# Designing a minibinder for a haloacid dehalogenase

Our target is a haloacid dehalogenase from Actinomycetota.

Target sequence: MYYAGFLQDAQKEYAEARVTEAIVTGAEIPSPDDLGVELAPFLNGMAESIGEGRRAILDLLRRGVVAESERILSLMEDVYHVLVSMDFPDAVTANLRRSTDVARSIMERTRGDLSVALIQRNLQEALERHAEGLRGEVTREPGPAERS

Starting binder sequence: MALRKFVKKVLKKFEDKFDPDFRELFEIVLEAVEKPIDDYGDYIDEEQLAAVLSPLIRIHIKRVENR

Predicted starting complex, target first:
Amino acid sequence: MYYAGFLQDAQKEYAEARVTEAIVTGAEIPSPDDLGVELAPFLNGMAESIGEGRRAILDLLRRGVVAESERILSLMEDVYHVLVSMDFPDAVTANLRRSTDVARSIMERTRGDLSVALIQRNLQEALERHAEGLRGEVTREPGPAERS
Amino acid sequence: MALRKFVKKVLKKFEDKFDPDFRELFEIVLEAVEKPIDDYGDYIDEEQLAAVLSPLIRIHIKRVENR
């Protein structure tokens, strides 16, 4: 006797792992047929992969790796847009609406975290250049044009 | 979000510490903030932006004062 909930949970976890791998590495997102899983667990696993994408971005940002973080976020946004385009009853897609709502919250927080990291890096670099310019100006004699 | 207005508001409390170069500092800060907010900043409010900017500006002021 099958426990349908157990099998779908296992398929969801497998789909989540494989889609997460594709997002983080930049590989092509696999299809349900590629993975041998049913559509509902695939879509829910895909929605949950957005949480793992955020975890990967936060880890990269701690190491100062911004370009790869931006690439991962772009792929996460593509996945999210696919999910919100789905128009299936929950009976067919097993709680997809709830999973998509959670993914949306995660996307929003991740965008904020990335914007903060970018602002901090950009501002630190710009202020350091400004301070260096001021030190150079203080330690060098002004040119004749500046006095004129 | 009225980004220029928010940046000016944050910087105004440091205005007296920046001699005639305040306009230059404002443009430096605005340039650093504008694209990230435009690209990803849909959910950063005024308090969050001030919390990011103020410590960095304060550190900069000390660096310039200490030579």
């Amino acid at each position: 006797m099958y426990y349908a909930g157990f099998l779908q949970d296992a398929q969801k976890e497998y789909a989540e792992a494989r889609v997460t791998e594709a997002i983080v590495t930049g590989a092509e997102i696999p299809s349900p047929d590629d993975l041998g899983v049913e559509l509902a667990p695939f879509l829910n696993g895909m929605a949950e992969s957005i949480g793992e994408g955020r975890r990967a971005i936060l880890d990269l940002l701690r190491r100062g790796v911004v370009a790869e973080s931006e690439r991962i976020l772009s792929l996460m946004e593509d996945v999210y847009h696919v999910l919100v385009s789905m128009d299936f009853p929950d009976a067919v897609t097993a709680n997809l609406r709830r999973s998509t709502d959670v993914a949306r919250s995660i996307m929003e927080r991740t965008r904020g975290d990335l914007s903060v990291a970018l602002i901090q890096r950009n501002l630190q670099e710009a202020l350091e250049r400004h301070a260096e310019g001021l030190r150079g100006e203080v330690t060098r004699e002004p040119g004749p044009a500046e006095r004129s | 979000m009225a980004l220029r207005k928010f940046v000016k508001k944050v910087l105004k409390k440091f205005e007296d510490k920046f001699d005639p170069d305040f306009r230059e500092l404002f443009e430096i800060v605005l340039e650093a903030v504008e694209k990230p907010i435009d690209d990803y900043g849909d959910y950063i409010d005024e308090e969050q932006l001030a919390a990011v900017l103020s410590p960095l500006i304060r550190i900069h002021i000390k660096r310039v004062e200490n030579r």

Every structure and every shift in binding we discuss comes from a model's predictions for that variant, with nothing measured.

## 1. G41A, D42G and I44R

We begin with three changes. In the binder, Gly41 grazes target Ser115, Asp42 forms a salt bridge with target Arg111, and Ile44 rests against target Gly112.

The modelled interaction gets weaker. The salt bridge disappears, Ala41 and Arg44 only brush the target, and the binder's Tyr43 leaves target Glu108. Losing the charge pair may matter, but we cannot separate the three changes.

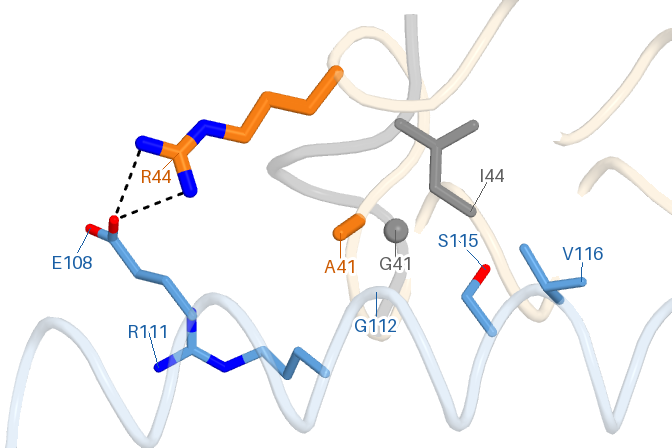
I44R and G41A near target Glu108, Arg111, Gly112 and Ser115, with old side chains gray, new ones orange and target residues blue. Throughout, dashed lines are the polar contacts of just the one model drawn; the text counts only contacts that most of the models share.

## 2. V33Y, I37V and D42P

Val33 and Ile37, on the binder's second helix, both lean on target Ile119, while Asp42 pairs with target Arg111.

Computed binding drops sharply, and the model cannot place the binder reliably. Proline removes the charge and may distort the helix, though the other changes could also be responsible.

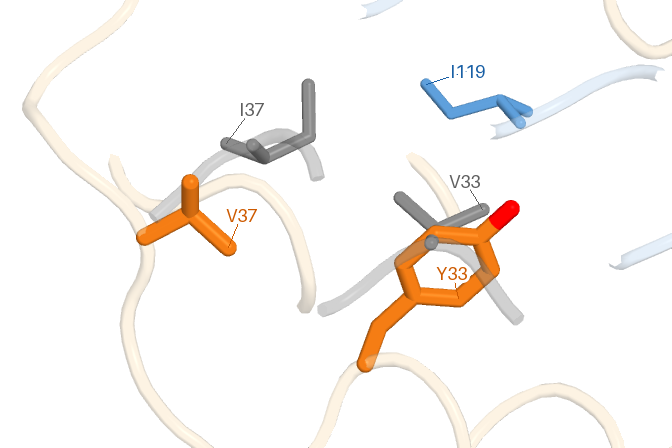
V33Y and I37V beside target Ile119, with the variant overlaid on the parent's pose.

## 3. A32Y, V33Y and L49Q

The binder's Ala32 touches target Asn122 and Leu123, and its backbone hydrogen-bonds to that asparagine. Val33 meets target Ile119, which Leu49 just reaches.

This candidate is a much poorer predicted binder, with no dependable pose. Two aromatic rings and a polar amide may be too much for this greasy patch.

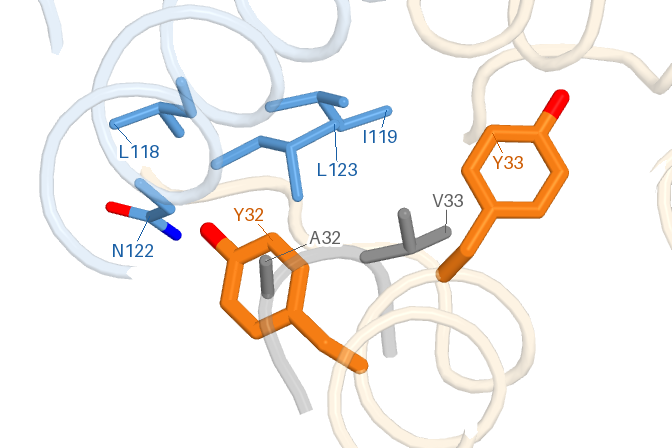
A32Y and V33Y, superimposed on the parent's pose, near target Ile119, Asn122 and Leu123.

## 4. L56I

Now we move to the binder's third helix, where Leu56 sits against target Gln120, Leu123 and Gln124.

Computed binding holds about level. Isoleucine reaches the same three residues, so the site seems to accept either shape at this size. We stay with the starting sequence.

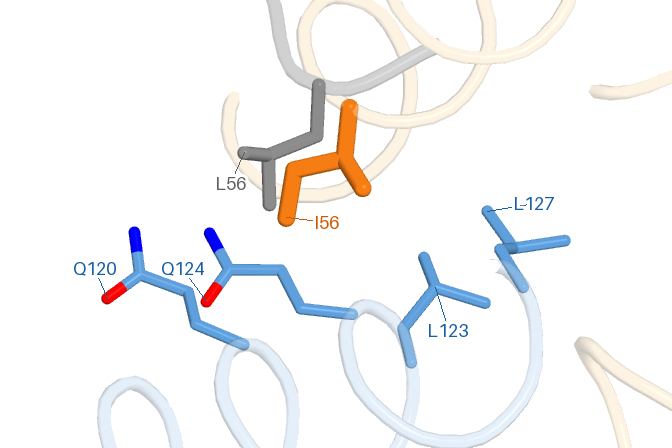
L56I among target Gln120, Leu123, Gln124 and Leu127.

## 5. L25Q, D39Y and L53F

In the binder, Leu25 skims target Leu127, and Leu53 skims target Ile119 and Leu123. The backbone of Asp39 hydrogen-bonds to target Arg111.

The modelled interaction gets far weaker, leaving no trustworthy pose to inspect. Perhaps the leucines support the binder's own fold, but the contacts cannot tell us.

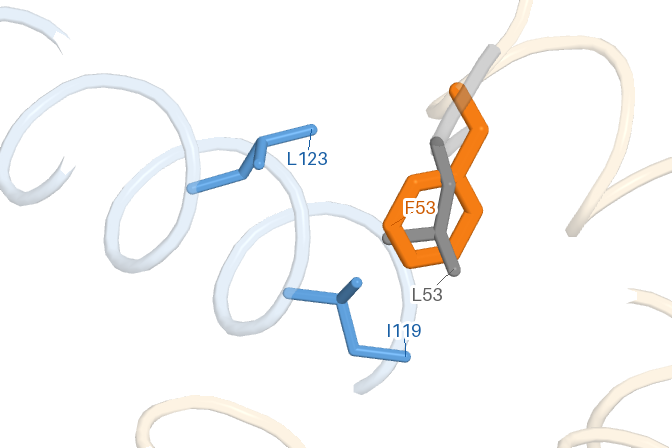
L53F beside target Ile119 and Leu123.

## 6. A32V

Here the binder's Ala32, which lies against target Asn122 and Leu123, changes on its own.

Computed binding goes up, and this candidate becomes the parent sequence. Valine keeps both neighbours but loses the backbone hydrogen bond, and the interface shifts. The binder's Tyr43, Ile44 and Gln48 gain contacts with target Arg111, Ser115 and Asp113, respectively, while its Val33 and Ile37 leave target Ile119. A little more hydrophobic bulk plausibly seats the helices better.

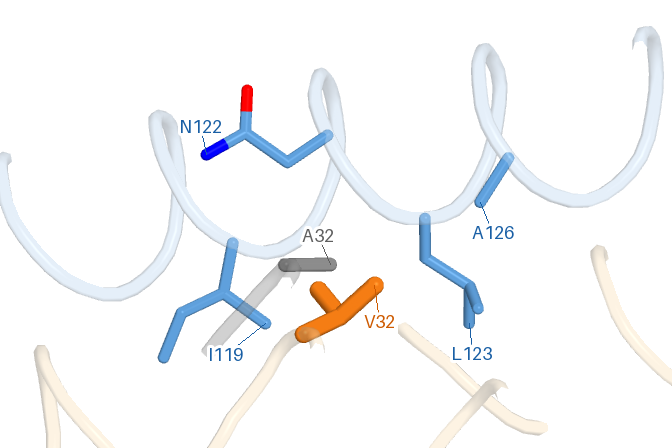
A32V near target Ile119, Asn122, Leu123 and Ala126.

## 7. L56Y

We return to the binder's Leu56, nestled against target Gln120, Leu123 and Gln124.

The result is a much poorer predicted binder. Notice that tyrosine keeps all three contacts and even adds a hydrogen bond to target Gln120. However, the binder's Leu49 comes off target Val116. Since isoleucine was tolerated, the larger ring may be pushing the third helix out of position.

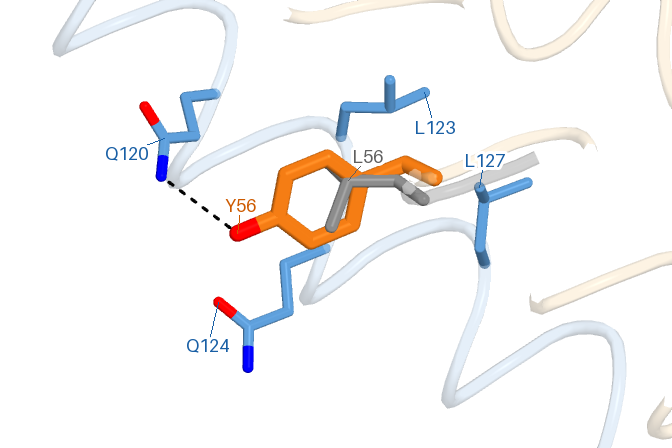
L56Y with target Gln120, Leu123, Gln124 and Leu127.

## 8. Y43N, Q48E and I61A

The binder's Tyr43 lies against target Glu108 and Arg111. Gln48 hydrogen-bonds to target Asp113 and touches target Val116, while Ile61 has no lasting partner.

The modelled interaction is essentially unchanged, so we keep the parent sequence. Asn43 hydrogen-bonds to the backbone of target Glu108, but Glu48 puts a negative charge beside target Asp113. The second helix gains contacts and the third loses some, so the effects may cancel.

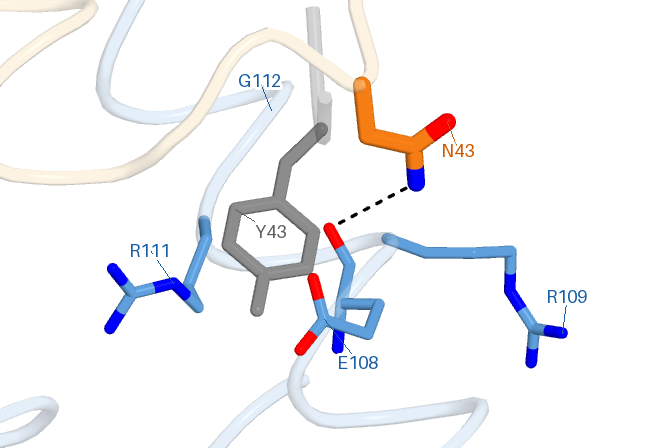
Y43N near target Glu108, Arg111 and Gly112.

## 9. L3A, D39K and Y40F

Of these three binder residues, only Tyr40 steadily touches the target in the parent sequence, at Arg111.

The modelled interaction gets stronger, and we carry all three changes forward. Phe40 still lies against that arginine, Ala3 and Lys39 make no steady contact, and the binder's Gln48 loses its hydrogen bond to target Asp113. The contacts do not explain the gain, and no single change can take the credit.

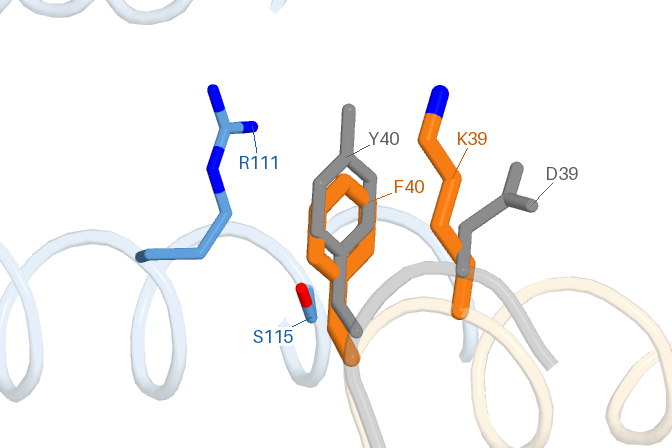
Y40F and D39K near target Arg111 and Ser115.

## 10. L49F

Leu49, on the binder's third helix, now spans target Val116 and Ile119.

Computed binding falls steeply. Phenylalanine keeps only target Ile119, and the binder's Ile44 picks up target Val116. Both side chains are hydrophobic, so shape is the likely issue: a rigid ring may fit this pair less well than leucine.

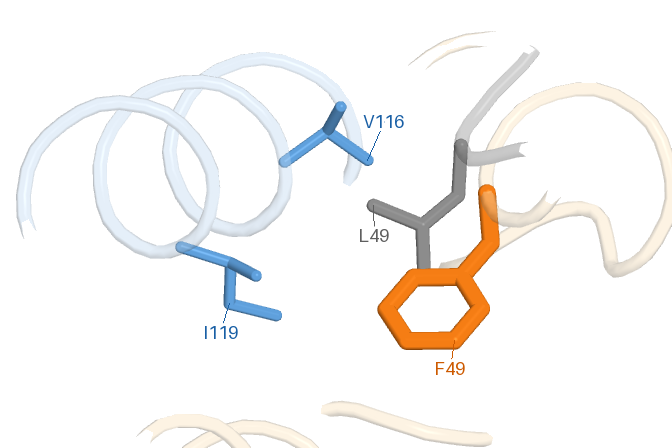
L49F next to target Val116 and Ile119.

## 11. R67Q

Arg67, at the binder's C-terminus, makes only glancing contact with target Leu134.

Computed binding hardly moves, and the change is left behind. Glutamine settles against target Arg135, but a contact on this presumably mobile end seems to count for little.

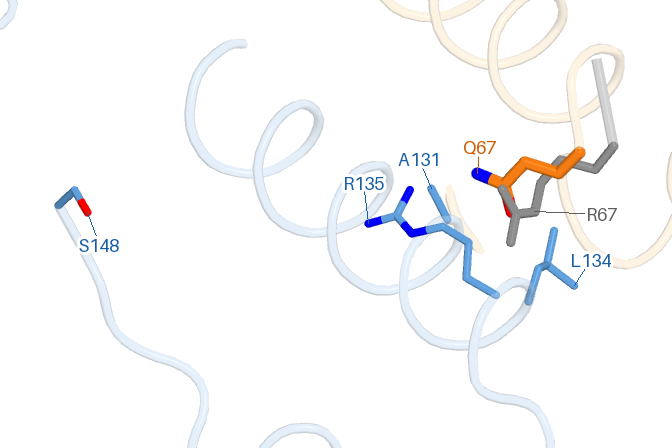
R67Q near target Ala131, Leu134 and Arg135.

## 12. L25V

The binder's Leu25 is just within reach of target Leu127.

As a predicted binder, this candidate is on a par with the parent sequence, which we retain. The shorter valine loses that contact, suggesting it contributed little.

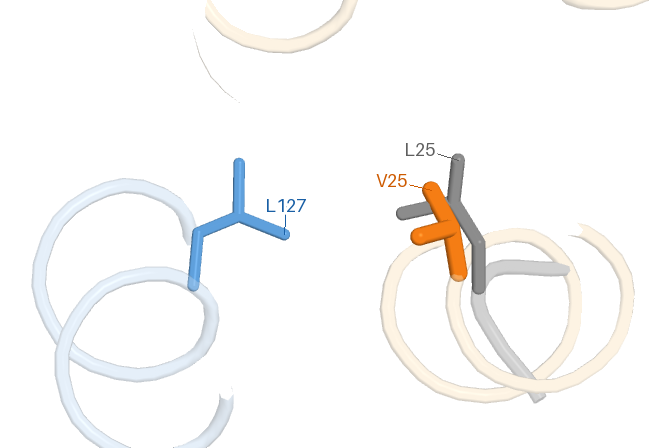
L25V near target Leu127.

## 13. V29T, F40M and L56D

In the binder, Val29 brushes target Leu123, Phe40 meets target Arg111, and Leu56 covers target Gln120, Leu123 and Gln124.

The modelled interaction becomes much weaker, and the pose is uncertain. I suspect Asp56, since burying a charge against leucine is costly, but it comes with two other changes.

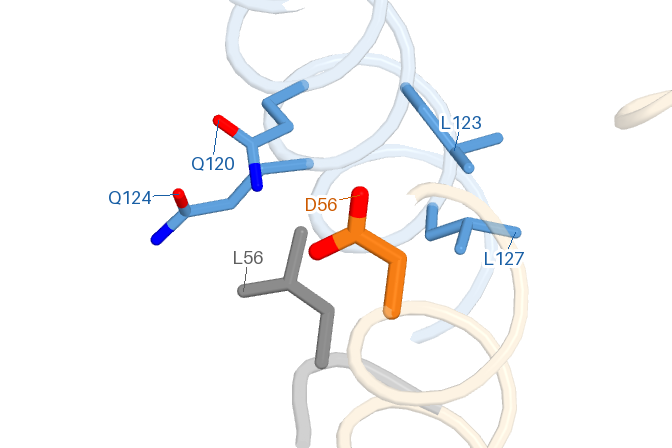
L56D by target Gln120, Leu123, Gln124 and Leu127.

## 14. L49A, H60R and R63Q

The binder's Leu49 touches target Val116 and Ile119. His60 fits against target Leu127, His130 and Ala131, hydrogen-bonding to the histidine, and Arg63 sits near the like-charged target Arg135.

Computed binding goes down a long way, and no reliable pose emerges. Any relief from removing the repulsion is probably outweighed by disturbing two well-connected positions.

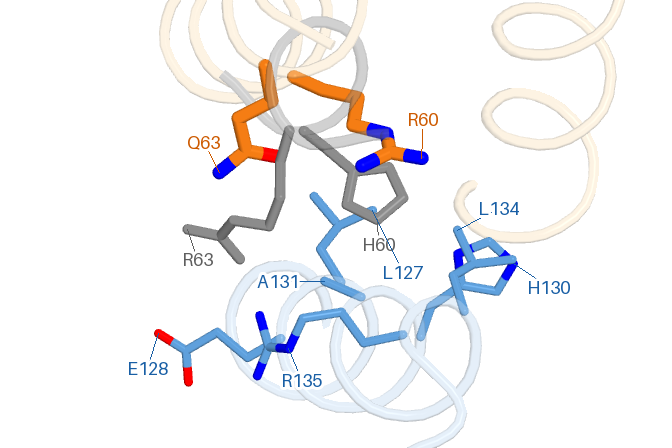
H60R and R63Q near target Leu127, His130, Ala131 and Arg135.

## 15. Y43N

Now we take Y43N alone. The binder's Tyr43 reaches both target Glu108 and Arg111.

This makes a poorer predicted binder. Asparagine keeps only the glutamate, so the ring's contact with the arginine seems useful. The same change came at no net cost in candidate 8, where different companions and a different parent sequence may have masked it.

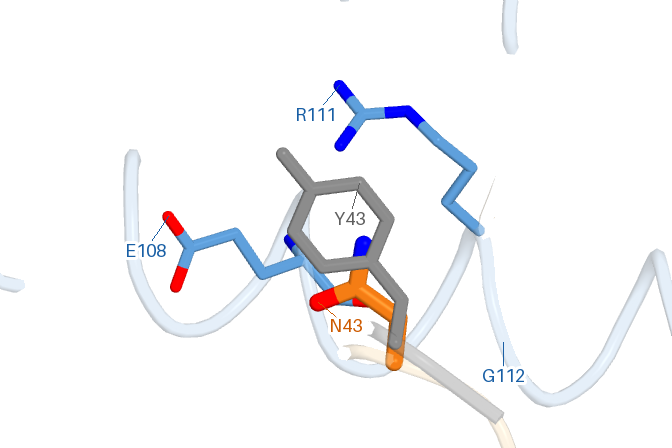
Y43N beside target Glu108, Arg111 and Gly112.

## 16. P20E, F40Y and H60M

The binder's Pro20 has no steady target contact, Phe40 touches target Arg111, and His60 engages target Leu127, His130 and Ala131.

The modelled interaction weakens. Tyr40 hydrogen-bonds to target Glu70 and reaches target Leu73, Leu114 and Leu118 too. But neither Glu20 nor Met60 holds a contact, the binder's Glu24 loses its hydrogen bond to target His130, and its Leu49 and Val52 leave target Val116. The gains around position 40 apparently cannot offset these losses.

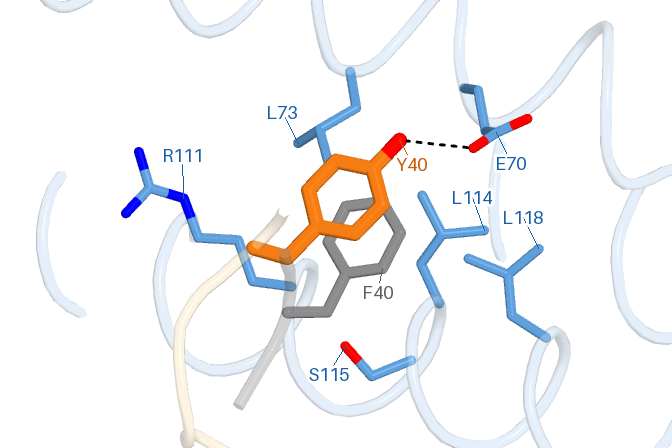
F40Y near target Glu70, Leu73, Arg111, Leu114 and Leu118, with the parent binder overlaid on the new pose.

## 17. V29I

Val29, on the binder's second helix, lightly touches target Leu123.

Computed binding stays about where it was, so the parent sequence stands. Isoleucine makes fuller contact with that leucine, but the extra carbon seems to add little where other binder residues already cover it.

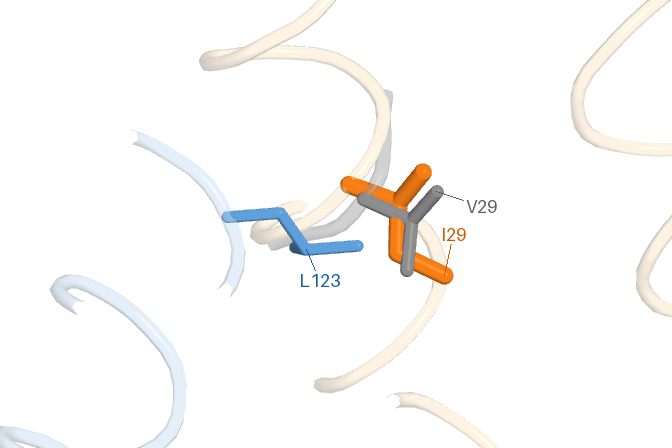
V29I next to target Leu123.

## What this target wants from a binder

Our best design is candidate 9, carrying L3A, A32V, D39K and Y40F. It is a better predicted binder than the start, with a confidently modelled interface.

Final sequence: MAARKFVKKVLKKFEDKFDPDFRELFEIVLEVVEKPIDKFGDYIDEEQLAAVLSPLIRIHIKRVENR

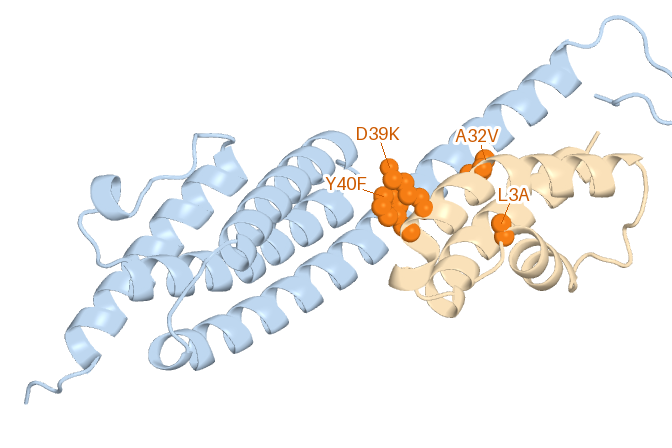
The whole final complex, with the target pale blue, the binder pale orange and side chains that differ from the start as orange spheres.

The predictions favor two binder helices lying along the target's helical stretch from Glu108 to Arg135. In the middle, they favor aliphatic side chains of moderate size: the binder's Val32 against target Asn122 and Leu123, Leu49 across target Val116 and Ile119, and leucine or isoleucine at binder position 56 against target Leu123 and its flanking glutamines. The binder's Pro36, Val52 and Leu53 complete this surface.

At one end, the favored design sets its Phe40 and Tyr43 rings against target Arg111. At the other, its Glu24 and His60 hydrogen-bond to target His130, and its Val64 touches target Leu134. Only Tyr43 among these is tested alone, so the others' roles are less certain. Binder positions 25, 29 and 67 tolerate modest changes.

The predictions argue against aromatic rings at binder positions 49 and 56, and against shrinking Tyr43 to asparagine. More tentatively, they discourage polar residues in the hydrophobic middle and replacing His60. Throughout, a good overall fit seems to matter more than any extra contact.